Engineer: The target is a DUF3887 domain-containing protein from Synechococcus elongatus: MQTNTGQFRLRLLFNQQEQVVGYDLPDFVEPPEAVARNFVQALPKNQSLKARALLSPLLKTELFPQQVEQRWTTLQQRTGPFQQIVNVRNAGTEAGITLLLVEVRFRNADDSLFISLDGDNRITNVDFPENPRPN

The starting nanobody is: QVQLVESGGGLVQAGGSLRLSCTASGYTLSNNYNAWYRQAPGKERELVAAIIDGGLTFYADSVKGRFTISRDNTKNTVSLQMDSLKPEDTAVYYCNAIERKPRLLTSRHFWGQGTQVTVSS

Co-folded model of the target and the binder:
């Protein structure tokens, strides 16, 4: 269950007296691959709120405003525009950390983003390559 | 400037073992992510194992229980111990290092030249 507190997802909430619960989870548990894919897909669509909503609260407190969008824009100055996600690989979960690799094709480069998720499937780390691989 | 050199590949019979090593120069492996990938003829390169912060390790399902990734920061080396080898493990194995700059949300990726592993029936 629940890692508190107050909010949460994986999670059901209790049930009141009637015990049925947990189906008002708008946060349904998205598979880790979907979280990583949704994050990367939101960037070229300029859906900043969607992308940032997938980050863990702790990561959000460590970033300055628009930092994710700035890094994405800077990456594309080297790679050209985003074309597609080629693959999303789930490397597994250890100690509550799930590691994902999102392979992305840009007009002039192909590269991968390493994305780490916590136990609530929220992004705790993403790094944009400074040396993208030309295709 | 940064160079990764793999060693330890070779020919081995099914059921045997090999230990691959990757030594870095020009940068320090600690505090970064390291991985081994492999690519068999006609196939796409695939992740085999990774080691990230805190020493957490990750493995492809096809190698779990048989392969072990480890890192020795004093020798600036990452290794892949491969046990119970199968012909399907035949591939070129590549060392990969990811120098992370977490506060910047950026990284640099480096690759070795690869070492051949061949497992005979």
């Amino acid at each position: 269950m629940q890692t508190n507190t107050g909010q949460f997802r994986l999670r059901l909430l209790f049930n009141q007296q009637e015990q049925v619960v947990g189906y008002d989870l708008p946060d349904f548990v998205e598979p880790p691959e979907a979280v990583a894919r949704n994050f990367v897909q939101a960037l070229p669509k300029n859906q900043s709120l969607k992308a940032r909503a997938l980050l863990s609260p702790l990561l959000k407190t460590e970033l300055f405003p628009q930092q994710v969008e700035q890094r994405w824009t800077t990456l594309q100055q080297r790679t050209g525009p985003f074309q597609q996600i080629v693959n999303v690989r789930n490397a597994g979960t250890e100690a509550g950390i799930t590691l994902l690799l999102v392979e992305v094709r840009f007009r002039n480069a192909d590269d991968s983003l390493f994305i780490s998720l916590d136990g609530d499937n929220r992004i705790t780390n993403v790094d944009f390559p400074e040396n993208p691989r030309p295709n | 400037q940064v160079q990764l050199v793999e060693s330890g590949g070779g020919l081995v019979q099914a059921g045997g073992s090999l230990r691959l090593s990757c030594t870095a120069s020009g940068y320090t492996l600690s505090n970064n992510y390291n991985a081994w990938y492999r690519q068999a003829p006609g196939k796409e390169r695939e992740l085999v194992a990774a080691i990230i912060d805190g020493g957490l390790t990750f493995y492809a399902d096809s190698v779990k229980g048989r392969f072990t990734i480890s890192r020795d920061n004093t020798k600036n080396t990452v290794s892949l111990q491969m046990d119970s080898l199968k012909p399907e493990d035949t591939a070129v194995y590549y060392c990969n290092a990811i120098e992370r700059k977490p506060r910047l949300l950026t990284s640099r990726h480096f690759w070795g030249q690869g070492t051949q592993v061949t497992v005979s029936s």

Where does it sit?

Analyst: Its CDR2 and framework lie against the target's strands from Arg89 to Leu101. CDR3 pairs backbone to backbone with the target's Phe128 and Glu130 and reaches the helix bearing Gln67 and Arg71. Numbering is sequential along each chain. All structures and binding effects here are computed and would need experiments to confirm them.

Engineer: What does Ser107 to Glu do in CDR3?

Analyst: Predicted affinity falls. Glutamate keeps serine's backbone hydrogen bonds to the target's Phe128 and Glu130, but brings a negative charge beside the target's Asp127. Repulsion is a likely cost.

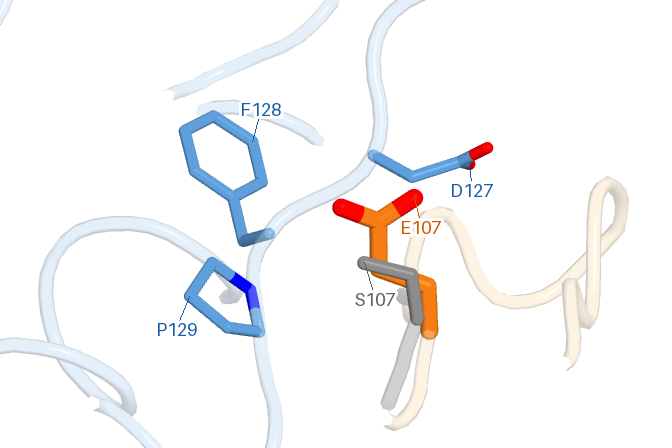
Ser107 to Glu, with the old side chain gray, the new one orange, and the target's Asp127, Phe128 and Pro129 blue. Only one of the repeated predictions is pictured each time, with dashes for its possible hydrogen bonds; only those that persist from model to model count as bonds in the text.

Engineer: And Ser107 to Arg, together with Thr57 to Ser, Phe58 to Thr and Leu104 to Ile?

Analyst: Predicted affinity falls sharply, and the mutant has no reliable pose. The edits remove an aromatic ring that covers the target's Ala91 to Glu94 and put a long side chain in the paired stretch of CDR3. Either could hurt, but their effects cannot be separated.

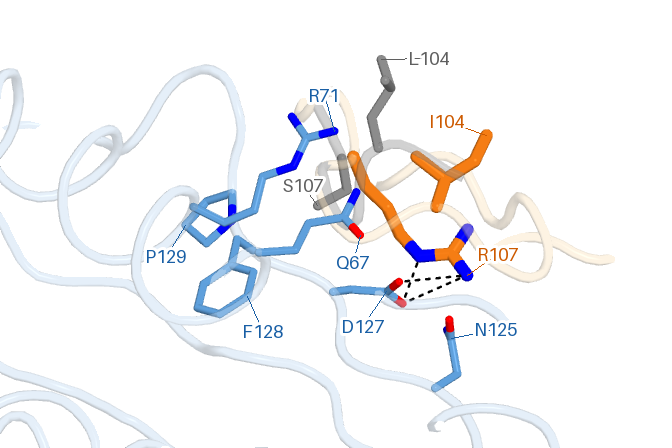
Ser107 to Arg and Leu104 to Ile, with the target's Gln67, Arg71 and Asp127 to Pro129.

Engineer: What about Arg103 to Gln, also in CDR3?

Analyst: Predicted affinity holds about level. Both residues hydrogen-bond to the target's Gln67 through their backbone, so the side chain probably matters little. Arginine stays.

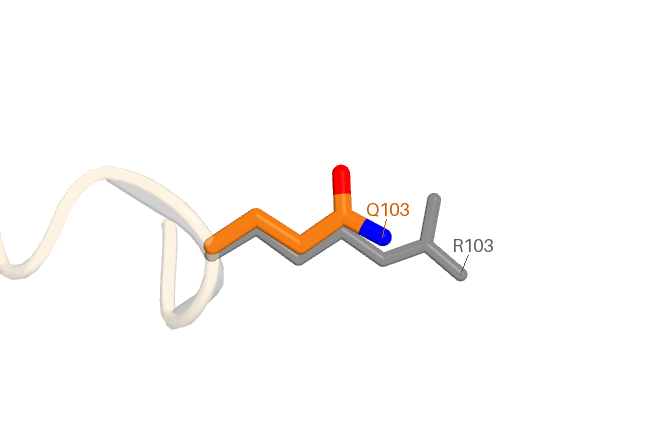
Arg103 to Gln, with no target residue near enough to draw.

Engineer: How does His109 to Arg fare, late in CDR3?

Analyst: Predicted affinity rises, and this mutant becomes the working design. Histidine's hydrogen bond to the target's Asp111 becomes a salt bridge, and the backbone bond to Asn131 remains. Arginine also hydrogen-bonds to the target backbone at Ser112 and Asp127 and rests against Phe114 and Pro129. Its reach and positively charged tip, rich in hydrogen-bond donors, seem well suited to this acidic spot.

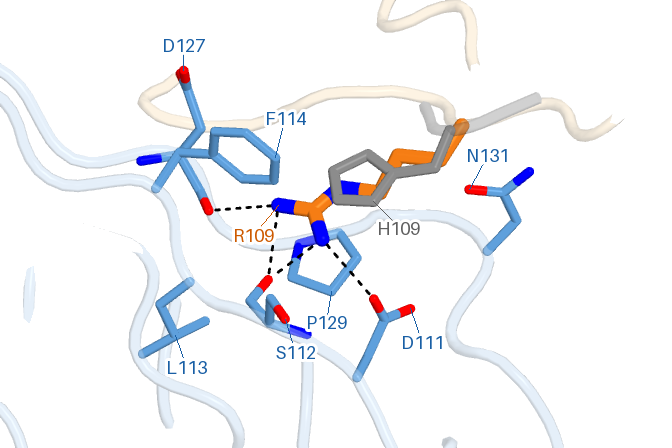
His109 to Arg, with the target's Asp111, Ser112, Phe114, Asp127, Pro129 and Asn131.

Engineer: On that design, what comes of Ile52 to Met, Gly54 to Arg, Glu99 to Leu and Arg108 to Ser?

Analyst: The combination raises predicted affinity, so all four enter the working design. In CDR2, Met52 packs against the target's Ala91 and Leu99, where isoleucine only grazed the surface. Arg54 reaches the target's Glu94 and Ile97, where glycine had no lasting contact. In CDR3, Ser108 hydrogen-bonds to the target's Glu130 in place of arginine's packing, while binder position 99 stays clear of the target. Fuller CDR2 packing may help, but no single edit can take the credit.

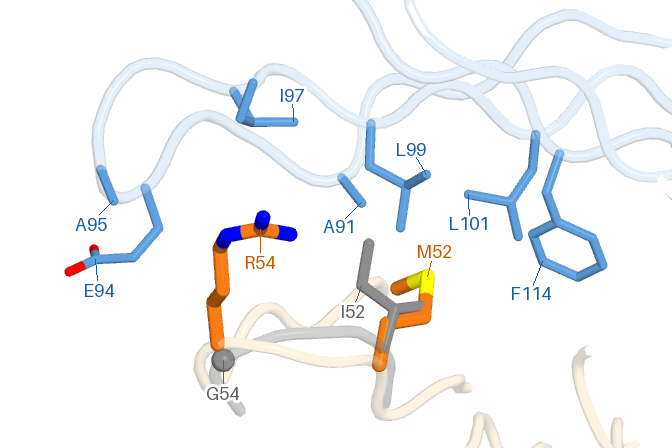
Ile52 to Met and Gly54 to Arg, with the old binder overlaid on the new pose near the target's Ala91, Glu94, Ile97 and Leu99.

Engineer: What happens with Ile98 to Tyr in CDR3?

Analyst: There is a large fall in predicted affinity. Tyrosine touches the target's Phe114 as isoleucine does, but the binder's Ser107 loses its hydrogen bonds to the target's Asp127, and Met52 leaves the target's Ala91. The bulky ring may be pushing the fit out of alignment.

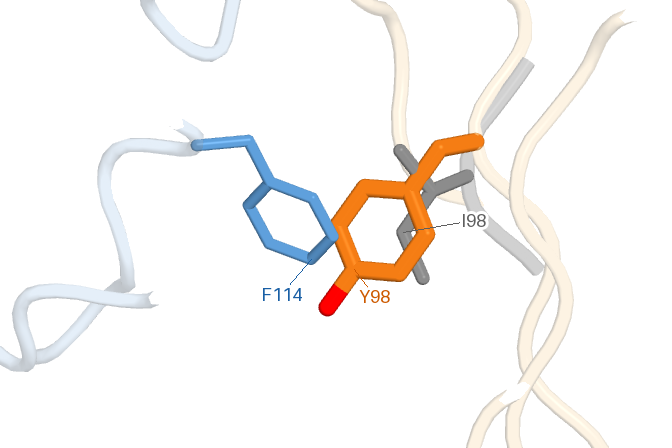
Ile98 to Tyr beside the target's Phe114.

Engineer: And Arg109 to Asn?

Analyst: Predicted affinity falls steeply, with no dependable pose. In the working design, this arginine forms salt bridges with the target's Asp111 and Asp127. Asparagine is short and neutral, so it presumably cannot sustain that network.

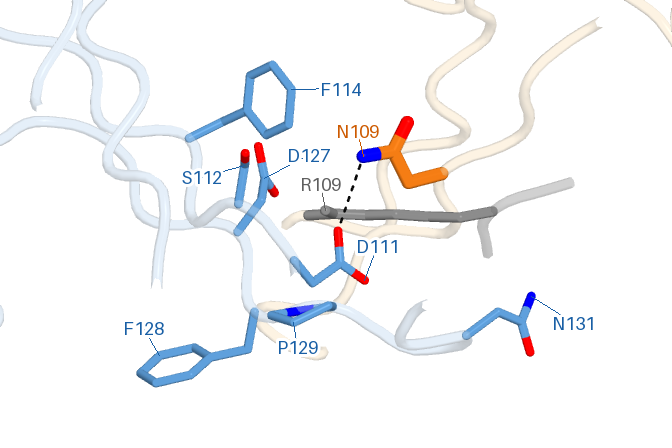
Arg109 to Asn, with the target's Asp111, Phe114, Asp127 and Pro129.

Engineer: Suppose Tyr33 to Ile, Thr57 to Val, Arg100 to Tyr and Thr106 to Ile come together?

Analyst: They lower predicted affinity greatly. Ile33 in CDR1 keeps tyrosine's contact with the target's Phe114 but misses the target's Leu99. Ile106 packs against the target's Arg71 and Glu130 but cannot supply threonine's hydrogen bond to Glu130. Tyr100 leans on the target's Asp127 without arginine's complementary charge, and binder position 57 remains marginal. Several losses are plausible, and none is isolated.

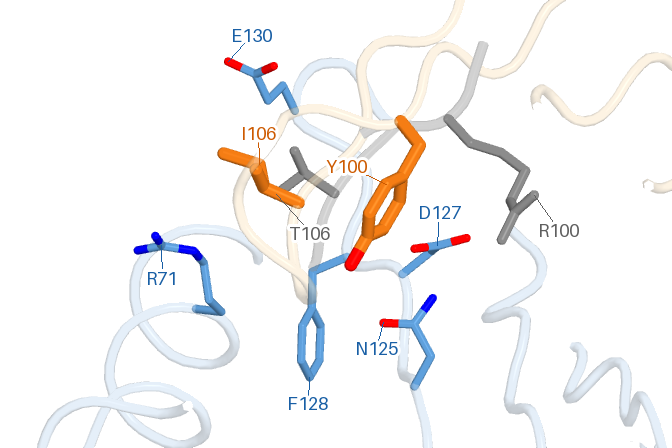
Thr106 to Ile and Arg100 to Tyr, with the target's Arg71, Asn125, Asp127 and Glu130.

Engineer: What about Phe58 to Trp in CDR2?

Analyst: Predicted affinity rises, and Trp58 joins the working design. Both rings lie against the target's Arg89 and Ala91, so no new partner explains the gain. The broader indole may cover them better, and aromatic faces generally pair well with arginine.

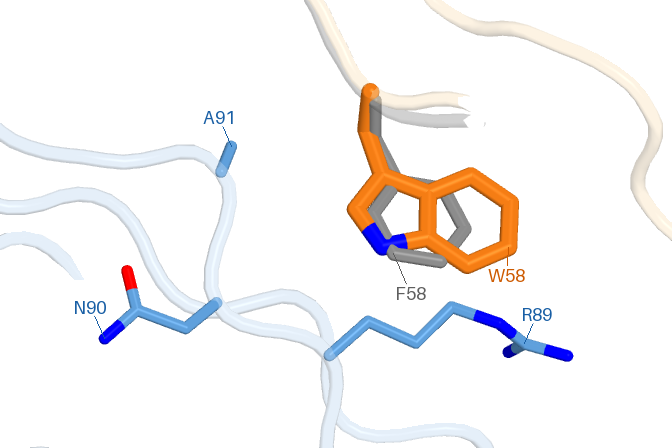
Phe58 to Trp, with the target's Arg89, Asn90 and Ala91.

Engineer: What does Ile98 to Ala do?

Analyst: It lowers predicted affinity. Alanine still touches the target's Phe114 but offers less hydrophobic surface. The binder's Trp58 also trades its packing on the target's Arg89 for a hydrogen bond to the Asn90 backbone. With both tyrosine and alanine faring worse, position 98 seems to favor a medium-sized side chain.

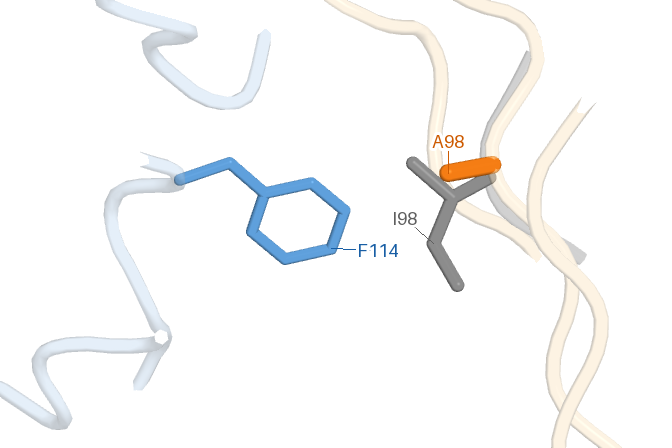
Ile98 to Ala beside the target's Phe114.

Engineer: And the CDR3 set of Ile98 to His, Pro102 to Ile, Leu105 to Gln and Ser107 to Lys?

Analyst: Predicted affinity falls a long way, and no trustworthy pose emerges. Polar groups replace hydrophobic ones facing the target's Phe114 and Leu63, lysine replaces the serine that bonds to the target's Asp127, and the loop loses a stiffening proline. Any of these could contribute.

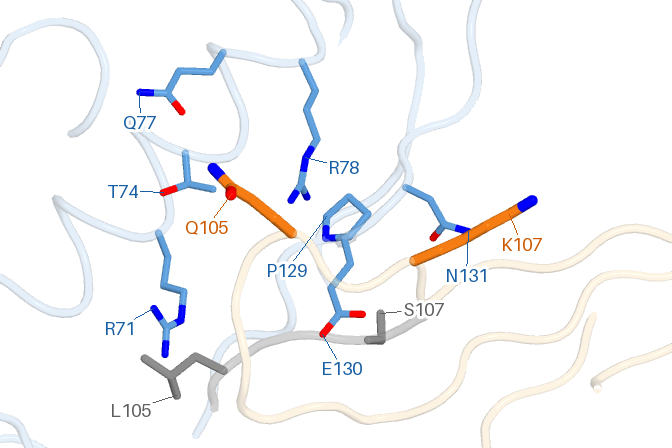
Leu105 to Gln and Ser107 to Lys, overlaid on the earlier pose near the target's Arg71, Pro129 and Glu130.

Engineer: How about Tyr33 to Phe?

Analyst: The fall in predicted affinity is large. Phenylalanine keeps the packing against the target's Leu99 and Phe114, so the contacts do not explain it. Only the hydroxyl is gone, which suggests it matters, perhaps within the binder itself.

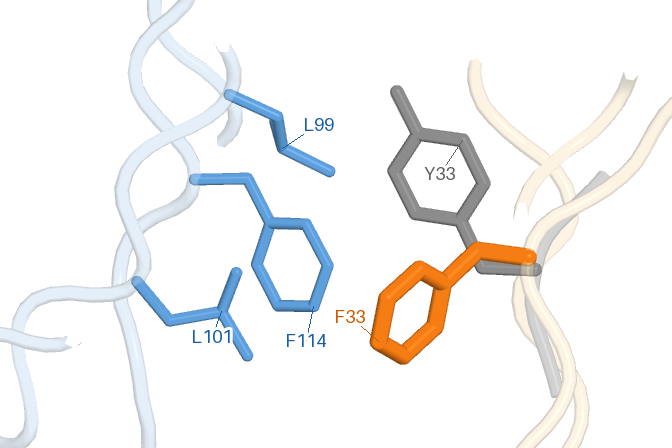
Tyr33 to Phe, with the target's Leu99, Leu101 and Phe114.

Engineer: What of Arg103 to Leu?

Analyst: Predicted affinity is essentially unchanged. Either residue only brushes the target's Gln67. Charged, polar and hydrophobic side chains all fare alike here, as expected at the edge of an interface, and arginine stays.

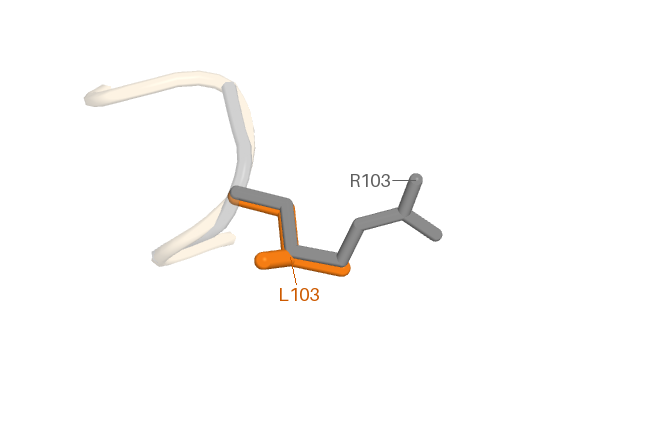
Arg103 to Leu, with no target residue within drawing range.

Engineer: And Leu105 to Tyr?

Analyst: Predicted affinity falls. Tyrosine keeps leucine's contacts with the target's Leu63 and Phe128, adds packing on Leu59, Arg71 and Asn125, and hydrogen-bonds to Glu62. However, the binder's Tyr33 and Met52 both leave the target's Leu99, and the binder's Leu47 leaves the target's Arg89. Fitting the ring may shift the whole nanobody, costing more than the local contacts repay.

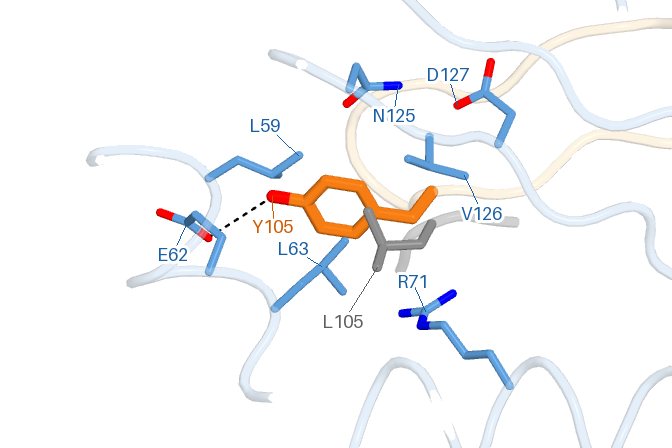
Leu105 to Tyr, with the target's Leu59, Glu62, Leu63, Arg71 and Asn125.

Engineer: Next door, what does Leu104 to Phe do?

Analyst: It leaves predicted affinity about where it is. Both residues bond to the target's Arg71 through their backbone, and the ring finds no extra partner. The working design keeps leucine.

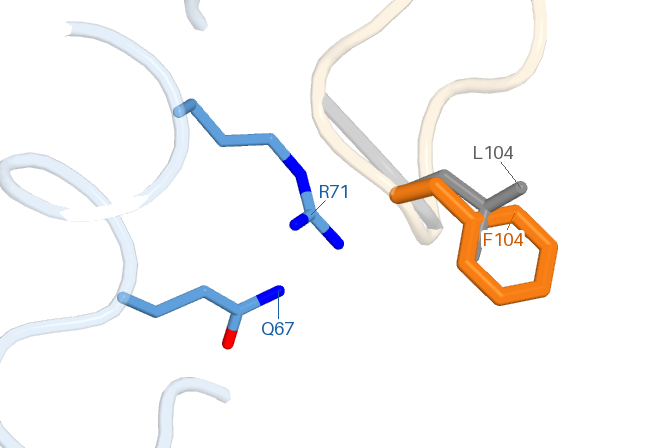
Leu104 to Phe, with the target's Gln67 and Arg71.

Engineer: What about Ile98 to Thr, Lys101 to Arg, Thr106 to Met and Ser107 to Ile?

Analyst: Together they bring a steep fall in predicted affinity. Thr98 still meets the target's Phe114, and Arg101 preserves the salt bridge to the target's Glu130. Met106 and Ile107 add packing but give up hydrogen bonds to the target's Glu130 and Asp127, respectively. Covering carboxylates without polar partners is often costly, though this mutant cannot single out that cause.

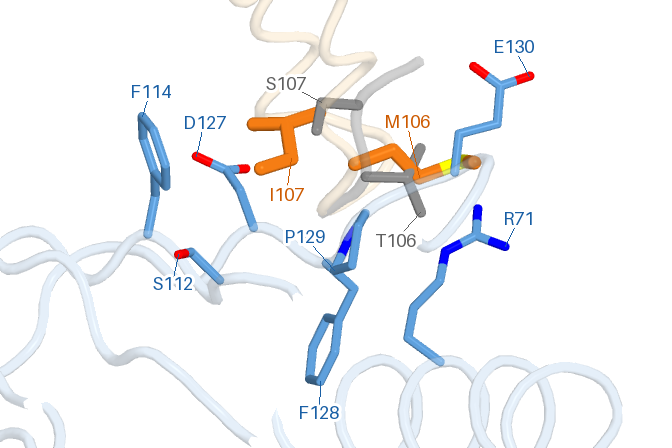
Ser107 to Ile and Thr106 to Met, with the target's Arg71, Phe114, Asp127, Pro129 and Glu130.

Engineer: And Arg100 to Asn?

Analyst: Predicted affinity falls sharply. Arginine only skims the target's Asp127 in this design, and asparagine is similarly marginal, so local contacts explain little. Elsewhere, the binder's Glu44 loses its salt bridge to the target's Arg105, and Arg54 leaves the target's Glu94. Arg100 may support the loop's shape or offset the nearby negative charge.

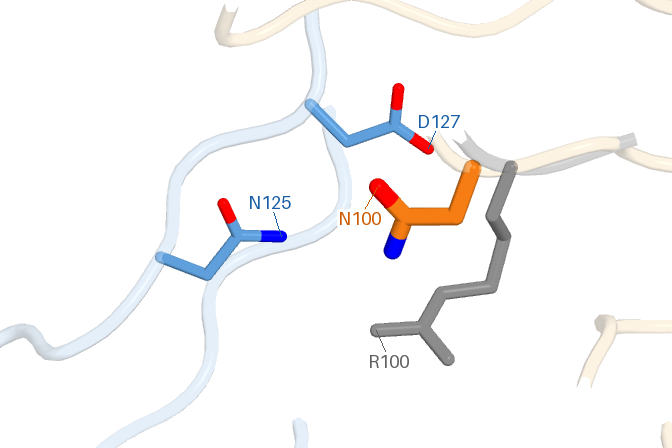
Arg100 to Asn, with the target's Asn125 and Asp127.

Engineer: Which design comes out best overall?

Analyst: The one carrying Ile52 to Met, Gly54 to Arg, Phe58 to Trp, Glu99 to Leu, Arg108 to Ser and His109 to Arg. Its predicted affinity is far above the start's, and its interface is modelled with confidence.

Its sequence is: QVQLVESGGGLVQAGGSLRLSCTASGYTLSNNYNAWYRQAPGKERELVAAIMDRGLTWYADSVKGRFTISRDNTKNTVSLQMDSLKPEDTAVYYCNAILRKPRLLTSSRFWGQGTQVTVSS

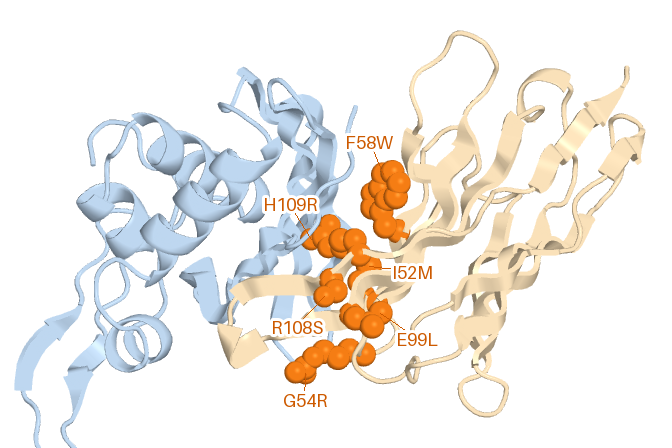
The final complex, with the target pale blue, the binder pale orange and the changed side chains as orange spheres.

Engineer: So what does this target want from a binder?

Analyst: The predictions favor a CDR3 that pairs with the target's Phe128 and Glu130 backbone and gives the surrounding acids polar partners. Binder position 109 calls for arginine, reaching toward the target's Asp111. The best design also keeps a small hydroxyl side chain at 107 for the target's Asp127, and Lys101, Thr106 and Ser108 around the target's Glu130.

For packing, they favor the binder's Ile98 against the target's Phe114, Leu105 against Leu63, and Trp58 over Arg89 and Ala91. Met52 and Arg54 extend CDR2's coverage, though their support comes only as part of a group. Tyr33 and Arg100 are worth keeping even though their contacts do not show why, while binder positions 103 and 104 tolerate the substitutions tried alone.

The predictions argue against a negative charge at binder position 107, a short neutral residue at 100 or 109, tyrosine at 98 or 105, alanine at 98, and loss of the hydroxyl at 33.